A nanobody against a cyanobacterial four helix bundle protein

The target was a four helix bundle protein from Cyanophyceae: MIRSGTSIGANVEESQAAQSTADFVHKLEIALKEARETRYWLRLLIAVELFPESRLRPLLTESEELIKIIASIVVKTKRNRANNKL

The starting nanobody, numbered sequentially along its chain, was: QVQLVESGGGSVQPGESLRLSCQASGRIFLYVPLAWYRQAPGKQRELVARIDRGGGTEYGDSAWGRFTISRDNTRNTVYLQMTSLNVEDTAVYYCNGRFSNRALPSLEEDYWGRGTQVTVSS

Here is the predicted structure of the unmutated complex.
């Protein structure tokens, strides 16, 4: 699946080892960029019929859910960091 | 539904020329490199020539400046111009397209035509 077999999963795992909030957000932003690239290619492959849609549809759905989750975490983390400044 | 359809094969004498055509269905022509492979009786399939989307070409050892690959984007067609043919060029010639992408490493696919026979004999 996309979460376990892609660079998206690797970057989410690296964010858990982050040394600072800024480093955490940076690693998640990399994962978000990669998730959006994956979604783009899945949409393209469906549109041009290089693979059966039934094979790609679950992967596209997963990529869309990951994008929503990662984007929400990034926005929330940035807001929390801004609120905690002196 | 990806389809690759070869044509232009036939029987010729040594020294003669042939042009093979591969018509690609759908949008595969725009998104994957296309290639010609050949397989002679009792031998492994080998690359003859490859052309990428931007027109960059790669040739196998068997082509040795005698064969030219080209593409016509308006007809979704890839050509193999073969000159100075000899008996060792006798083979089934196959059109191929291969999808591979780093964003989706688990999705790789080869698409093959049915092949066209080329026979060179005196």
């Amino acid at each position: 699946m996309i979460r376990s077999g892609t660079s998206i999963g690797a970057n989410v795992e690296e964010s858990q080892a982050a040394q600072s909030t800024a480093d955490f957000v940076h690693k998640l932003e990399i994962a978000l960029k990669e998730a959006r690239e994956t979604r783009y290619w899945l949409r393209l492959l469906i549109a041009v019929e290089l693979f059966p849609e039934s094979r790609l549809r679950p992967l596209l759905t997963e990529s869309e859910e990951l994008i929503k989750i990662i984007a929400s975490i990034v926005v929330k983390t940035k807001r929390n960091r801004a609120n905690n400044k002196l | 539904q990806v389809q690759l359809v070869e044509s232009g094969g036939g029987s010729v004498q040594p020294g003669e020329s042939l042009r093979l055509s591969c018509q690609a269905s759908g949008r595969i022509f725009l998104y994957v490199p296309l290639a010609w492979y050949r397989q002679a009786p009792g031998k492994q399939r080998e690359l003859v020539a490859r052309i990428d989307r931007g027109g960059g070409t790669e040739y196998g050892d068997s082509a040795w400046g005698r064969f030219t690959i080209s593409r016509d984007n308006t007809r979704n067609t890839v050509y193999l111009q073969m000159t100075s043919l000899n008996v060792e060029d006798t083979a089934v010639y196959y059109c191929n397209g291969r999808f591979s992408n780093r964003a989706l490493p688990s999705l790789e696919e080869d698409y093959w035509g049915r092949g066209t026979q080329v026979t060179v004999s005196s």

All structures and effects on binding described here are a model's predictions, presumably reasonable guesses, and none was measured.

The first candidate, A103I/L107I/Y111L, was expected to bind more weakly than the starting design. In the binder's CDR3 loop, A103 had rested against target E37, L107 against F51 and L56, and Y111 against L50, with a hydrogen bond to that residue's backbone. The variant could not be placed reliably on the target, so the loss could not be traced to any one change. The starting sequence remained the working design.

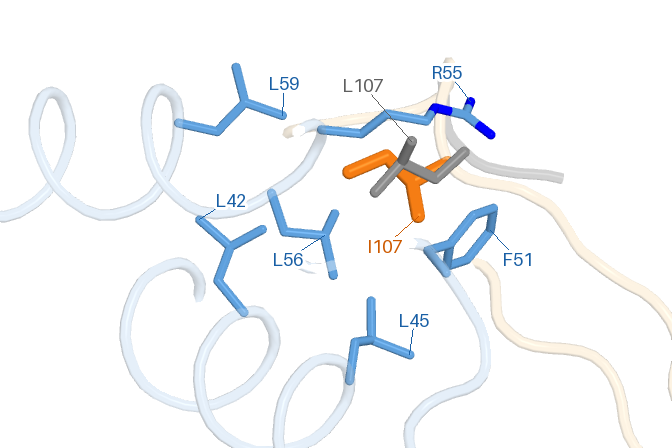
L107I among target L42, L45, F51 and L56, with the old side chain gray, the new one orange and target residues blue. Dashes in these pictures mark polar contacts in a single prediction; some don't hold up in repeat predictions, and the text doesn't count them.

Benchmarked against the working design, Y31S/N101T/S106F ranked about equally for predicted binding. Binder Y31 had lain against target L44 and V48, whereas serine met L50, and T101 kept only a trace of the asparagine's contact with W41. Where S106 had grazed R55, phenylalanine reached target I2, G5, T6 and L59, and binder A103 also gained W41. Gains and losses may have cancelled, and the changes were not kept.

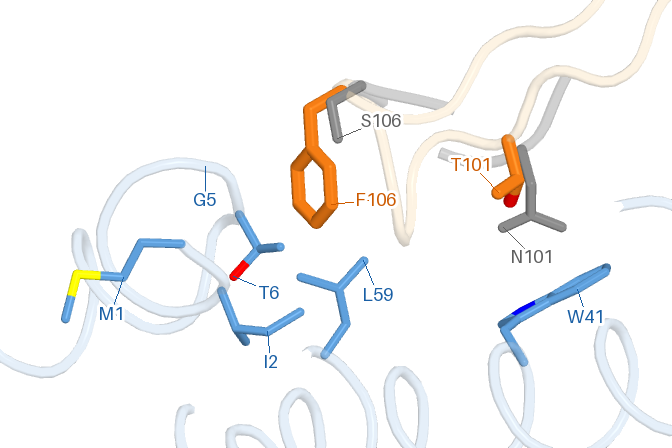
S106F and N101T beside target I2, G5, T6, W41 and L59.

V32E/A103L/E109K was predicted to make the nanobody a better binder. L103 spanned target E34 and E37, where alanine had met only E37, plausibly because leucine can lie along the nonpolar stems of both glutamates. Binder E109 had formed a salt bridge with R55; lysine gave that up, kept F51, and both leaned on L50 and hydrogen bonded to its backbone. Position 32, in CDR1, exchanged a faint contact with L50 for one with W41.

The pose also shifted. Binder F99 gained L50, R102 formed a salt bridge with E34, and S106 made a backbone hydrogen bond to R55, while R27 and Y31 left target V48 and I28 left L50. No single change could be credited, and all three entered the working design.

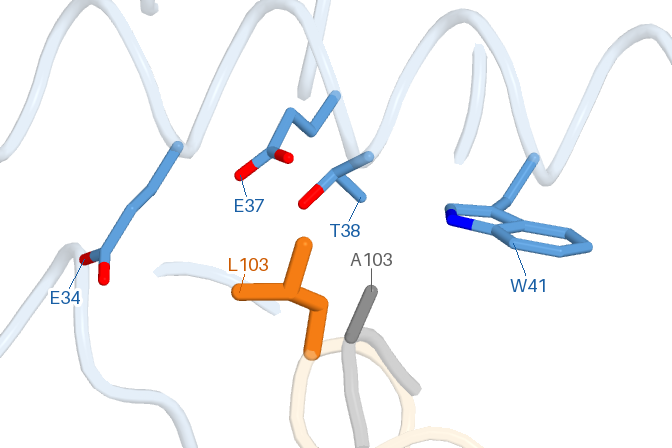
A103L beside target E34, E37, T38 and W41.

One would have expected Y31L/L103I/L104V to bind far more weakly than the new working design. Binder Y31 had been touching target W41, L103 lay on E34 and E37, and L104 on T38 and L42. No dependable pose emerged for the variant. Isoleucine and valine branch next to the backbone and may have fitted this helical surface less well than leucine, although the lost tyrosine could also have mattered.

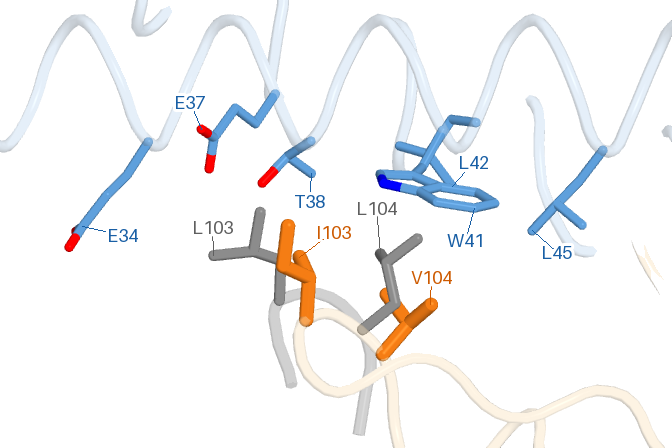
L103I and L104V near target E34, E37, T38 and L42.

Relative to the working design, R27K/E108Q probably bound better, according to the prediction. Neither arginine nor lysine at binder position 27 held a steady contact, and position 108 only brushed target F51 before and after. The one new contact was between binder P105 and target T6, so the interface offered little explanation for the gain. Both changes were carried forward.

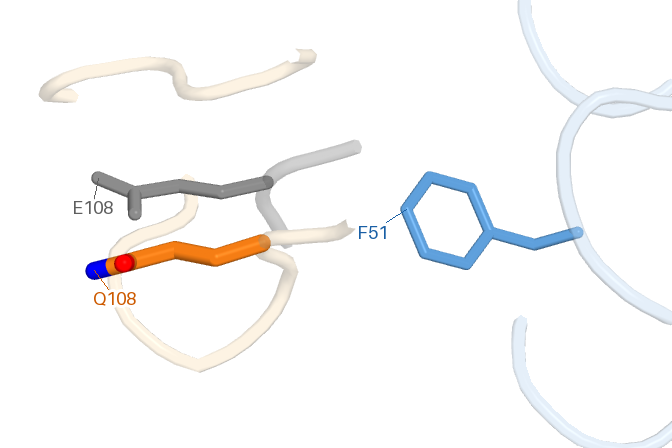
E108Q beside target F51.

The computed affinity of I28V/P33S/Y111V came out ahead of the working design's. Binder positions 28 and 33 had no lasting contact with the target in either form. Y111 had covered target L50 and hydrogen bonded to its backbone, while valine scarcely reached it. However, binder K109 recovered the packing and hydrogen bond with L50 seen in the third candidate, and V2 gained V48, though L30 lost W41 and P105 lost T6. The lysine may have made the tyrosine dispensable, or the CDR1 changes may have helped indirectly. All three joined the working design.

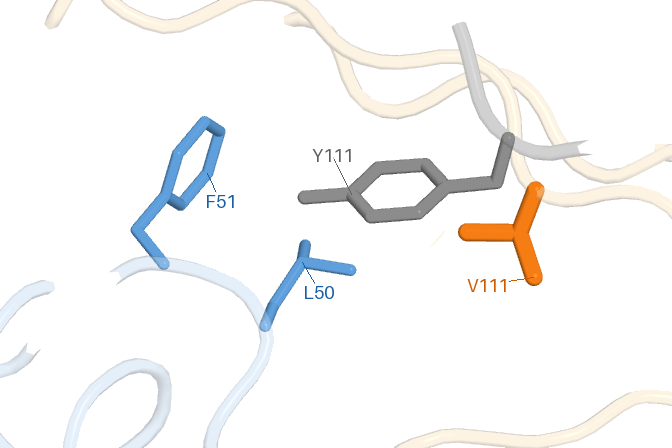
Y111V beside target L50 and F51.

There was reason to expect that F99Y/L103N/L104V made binding much weaker. Binder F99 had occupied a nonpolar patch formed by target W41, L45, L50 and F51, while the two leucines had covered E34, E37, T38 and L42. The variant had no trustworthy pose. A hydroxyl in that patch, a polar amide at 103 and a shorter side chain at 104 could each have spoiled hydrophobic packing.

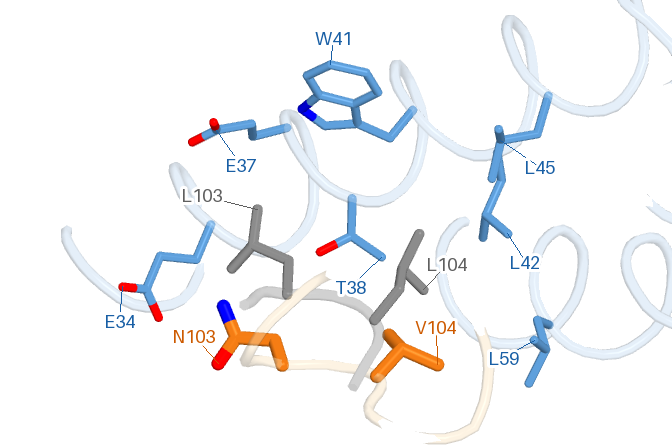
L103N and L104V, laid onto the earlier design's pose, near target E34, E37, T38 and L42.

Set beside the working design, F99M/N101R/L104H ranked far lower for predicted binding. It replaced two binder residues that had met target W41, F99 and N101, and put a polar ring where L104 had touched T38 and L42. Its position on the target was uncertain, so it was only an inference that flexible methionine, charged arginine and histidine suited this largely nonpolar surface poorly.

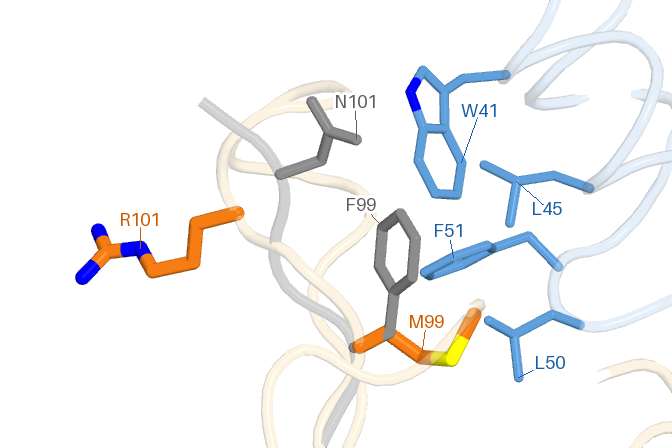
F99M and N101R, laid onto the earlier design's pose, near target W41, L45, L50 and F51.

L104N/S106T/L107M was predicted to leave the nanobody a much poorer binder. Binder L104 had sat on target T38 and L42, S106 had made its backbone hydrogen bond to R55, and L107 had nestled against F51, R55 and L56. No convincing complex was modelled. Asparagine in place of a packed leucine was the sharpest chemical change, but its effect could not be separated from the others.

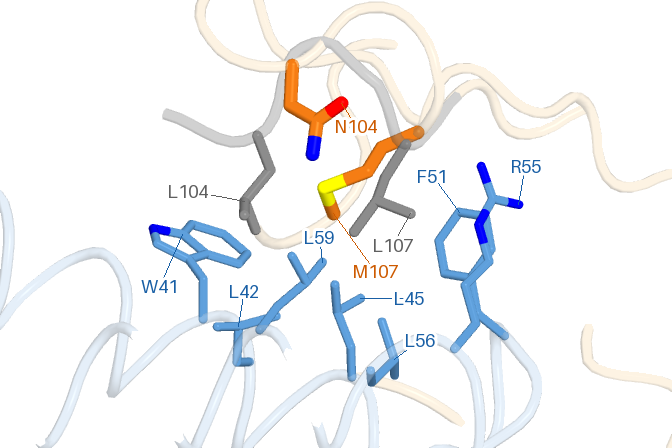
L107M and L104N, laid onto the earlier design's pose, near target L42, F51, R55 and L56.

Compared with the working design, Y31F/L103A/K109A was expected to hold the target far more weakly. Binder position 31 had no steady contact with either ring. A103 lost target E34 and E37 and merely grazed T38, while A109 still met L50 and F51 but lacked the hydrogen bond. Binder R102 also lost its salt bridge with E34, and V2 its contact with L50. The short side chains seemed to loosen the hold on both the target's helix and its loop.

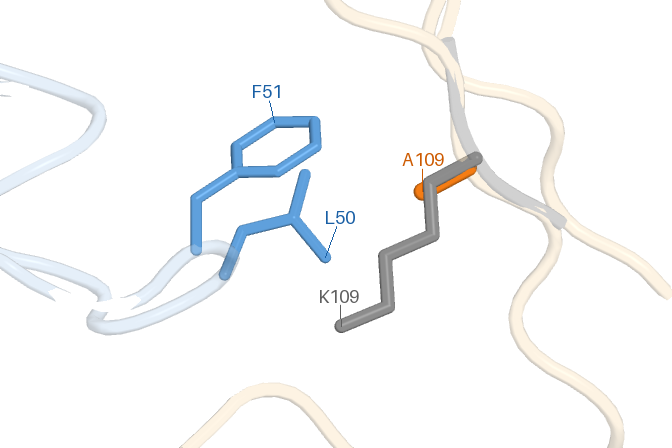
K109A beside target L50 and F51.

As modelled, L103P/S106G/Q108R probably bound far worse than the working design. Proline met target E37 and W41 instead of E34 and E37, glycine lost the backbone hydrogen bond to R55, and position 108 still only skimmed F51. Binder F29 left W41, and new contacts of L30 with V48, L104 with W41 and R102 with E37, the last a salt bridge, did not compensate. Proline restricts a backbone and glycine frees it, so the shape of CDR3 may have suffered.

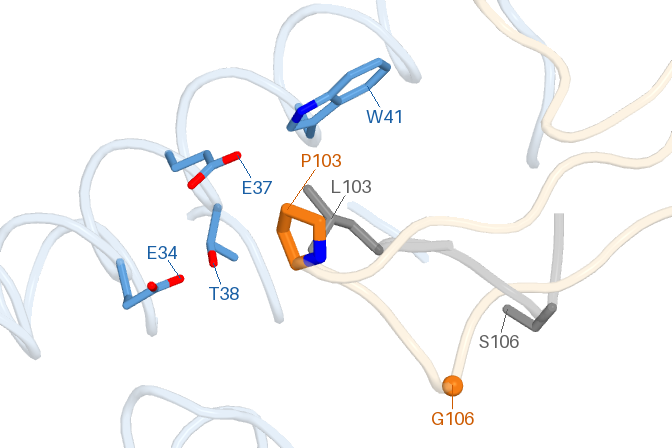
L103P and S106G, with target E34, E37, T38 and W41.

The predicted affinity of L30M/F99M/L103R came out far behind that of the working design. Binder L30 had touched target L44, F99 the patch around L45 and F51, and L103 the two glutamates. Arginine might seem a natural partner for E34 and E37, but no reliable pose supported such a pairing. Any benefit from the charge was apparently too small to rescue this combination.

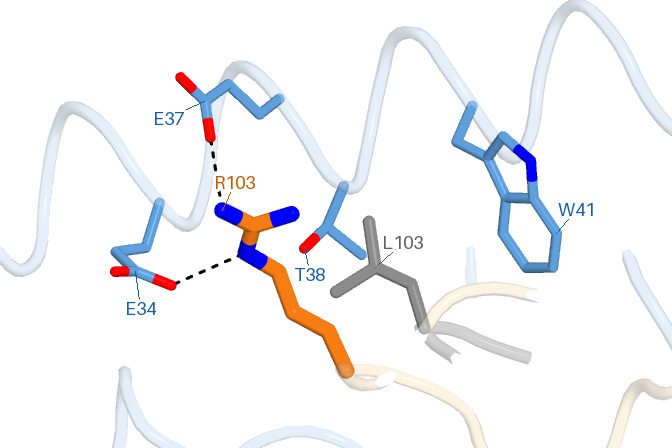
L103R beside target E34, E37, T38 and W41.

There were grounds to expect much weaker binding from F99Y/K109I/V111W. All three binder positions had bordered target L50: F99 also touched W41, L45 and F51, K109 supplied a hydrogen bond, and V111 made glancing contact. Isoleucine cannot hydrogen bond through its side chain, and the two larger aromatic residues may have crowded the target's loop, though the variant's placement was too uncertain to show it.

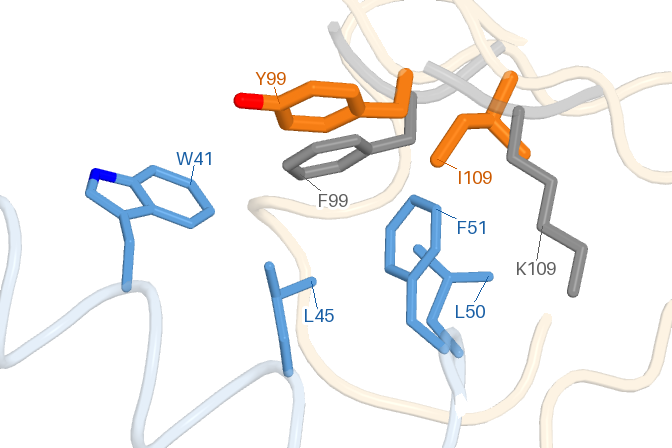
F99Y and K109I, laid onto the earlier design's pose, near target W41, L45, L50 and F51.

Against the working design, E32I/L103A ranked far lower in computed binding. Binder position 32 made no steady contact either way, while A103 touched target T38 in place of E34 and E37. The pose moved: binder F29 lost W41 and L44, and L30 lost L44, as Y31 gained L44 and L104 gained W41. This strengthened the case for leucine at 103, although an indirect effect of E32I remained possible.

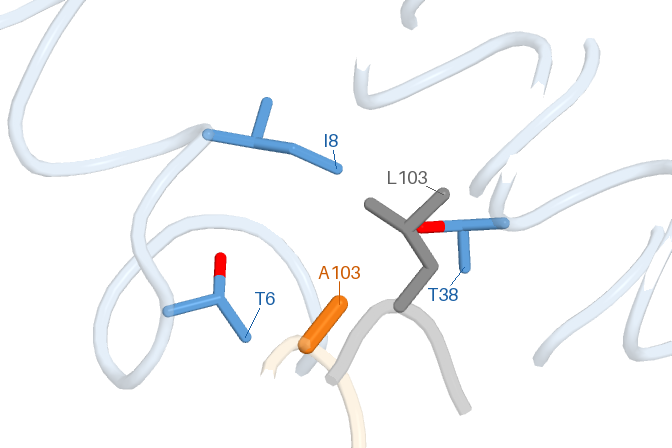
L103A, with the old binder laid onto the new pose, near target T6, I8 and T38.

N101L/L103P/Q108E was predicted to yield a far poorer binder. In the working design, N101 had lain against target W41, L103 against E34 and E37, and Q108 at the edge of F51. The variant settled into no clear pose. Proline may again have distorted CDR3, but the other two changes could have shared the blame.

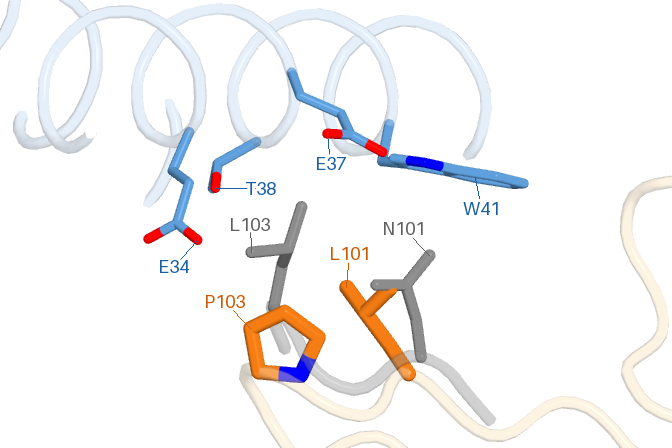
L103P and N101L, laid onto the earlier design's pose, near target E34, E37, T38 and W41.

One would have expected L103F/V111M to bind more weakly than the working design. Phenylalanine kept target E34 and E37 and added T38 and W41, methionine made fuller contact with L50 than valine had, and binder P105 gained G5. Yet binder Q1 lost a backbone hydrogen bond to E49, and L107 lost L56. The larger side chains may have won local contact at the expense of the fit elsewhere.

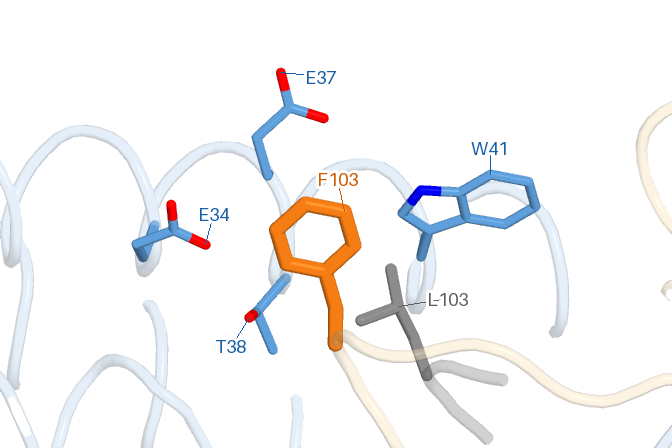
L103F beside target E34, E37, T38 and W41.

Relative to the working design, F99R/L103E/Q108G probably bound far worse, by the model's estimate. Binder F99 had been surrounded by target W41, L45, L50 and F51, L103 had faced E34 and E37, and Q108 had hardly met F51. No credible pose was found. Burying arginine among nonpolar groups and setting glutamate beside two like charges would both be expected to carry a cost.

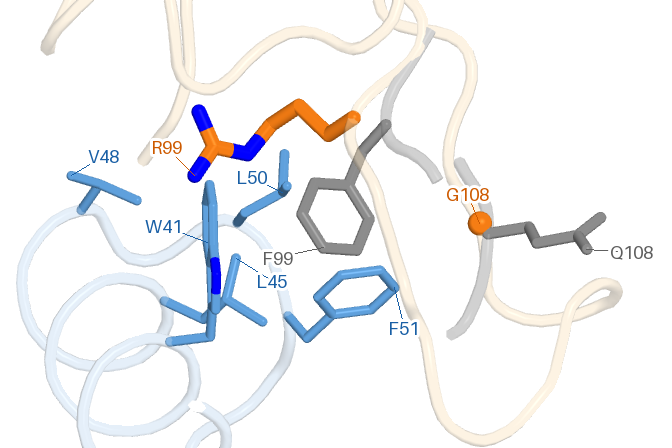
F99R and Q108G, laid onto the earlier design's pose, near target W41, L45, V48, L50 and F51.

The modelled affinity of N101W/S106N fell far behind the working design's. Binder N106 preserved the backbone hydrogen bond to target R55. Where N101 had touched only W41, tryptophan spread over T38, W41, L42 and L45, while binder L104 lost T38 and L42, and L103 lost E34. The large ring appeared to displace its own neighbors from a surface they had filled better.

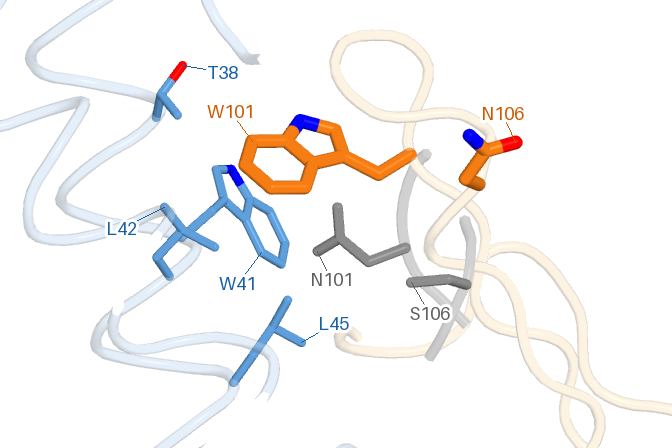
N101W and S106N, with target T38, W41, L42 and L45.

There was reason to expect that L103A/Q108A/K109E weakened binding greatly. It removed the binder leucine that had covered target E34 and E37, shortened a residue at the fringe of F51, and reversed the charge of the lysine bonded to L50. The variant could not be positioned with confidence. A103 and E109 had both been accommodated in the starting design, so their effect may have depended on the surrounding sequence.

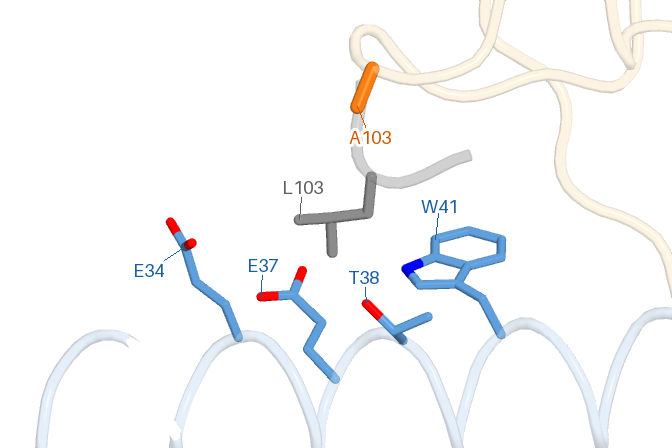
L103A, laid onto the earlier design's pose, near target E34, E37, T38 and W41.

The best design overall was the sixth candidate, which combined V32E/A103L/E109K, R27K/E108Q and I28V/P33S/Y111V. It was predicted to bind far better than the starting nanobody, and its interface was modelled with moderate confidence.

Its sequence was: QVQLVESGGGSVQPGESLRLSCQASGKVFLYESLAWYRQAPGKQRELVARIDRGGGTEYGDSAWGRFTISRDNTRNTVYLQMTSLNVEDTAVYYCNGRFSNRLLPSLQKDVWGRGTQVTVSS

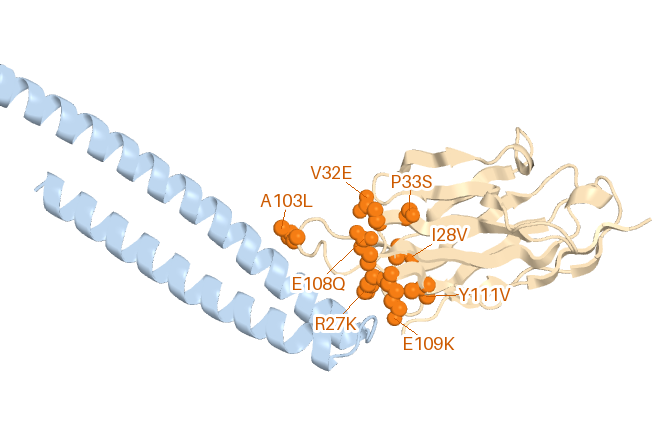
The whole final complex, with the target pale blue, the binder pale orange and side chains that differ from the start as orange spheres.

The predictions favored a binder whose CDR3 laid well-fitted hydrophobic side chains along the target's helices: F99 on W41, L45 and the adjoining loop residues L50 and F51, L103 on E34 and E37, L104 on T38 and L42, and L107 on F51, R55 and L56. Polar links flanked this core, with binder R102 paired with target E34, S106 making a backbone hydrogen bond to R55, and K109 bonded to the backbone of L50. A compact residue at binder position 101 suited W41, and valine sufficed at 111 alongside K109. At the margins, binder F29 and L30 covered L44, while Q1 and V2 met the stretch from V48 to L50.

The predictions disfavored every candidate that replaced F99, L103, L104, L107 or K109, even with a similar residue. They also ran against polar or charged groups at the hydrophobic positions, proline at 103 and bulk at 101, and a larger side chain that touched more of the target did not necessarily help. Because every candidate combined changes, these preferences were inferred from recurring patterns, and none was established for one residue alone.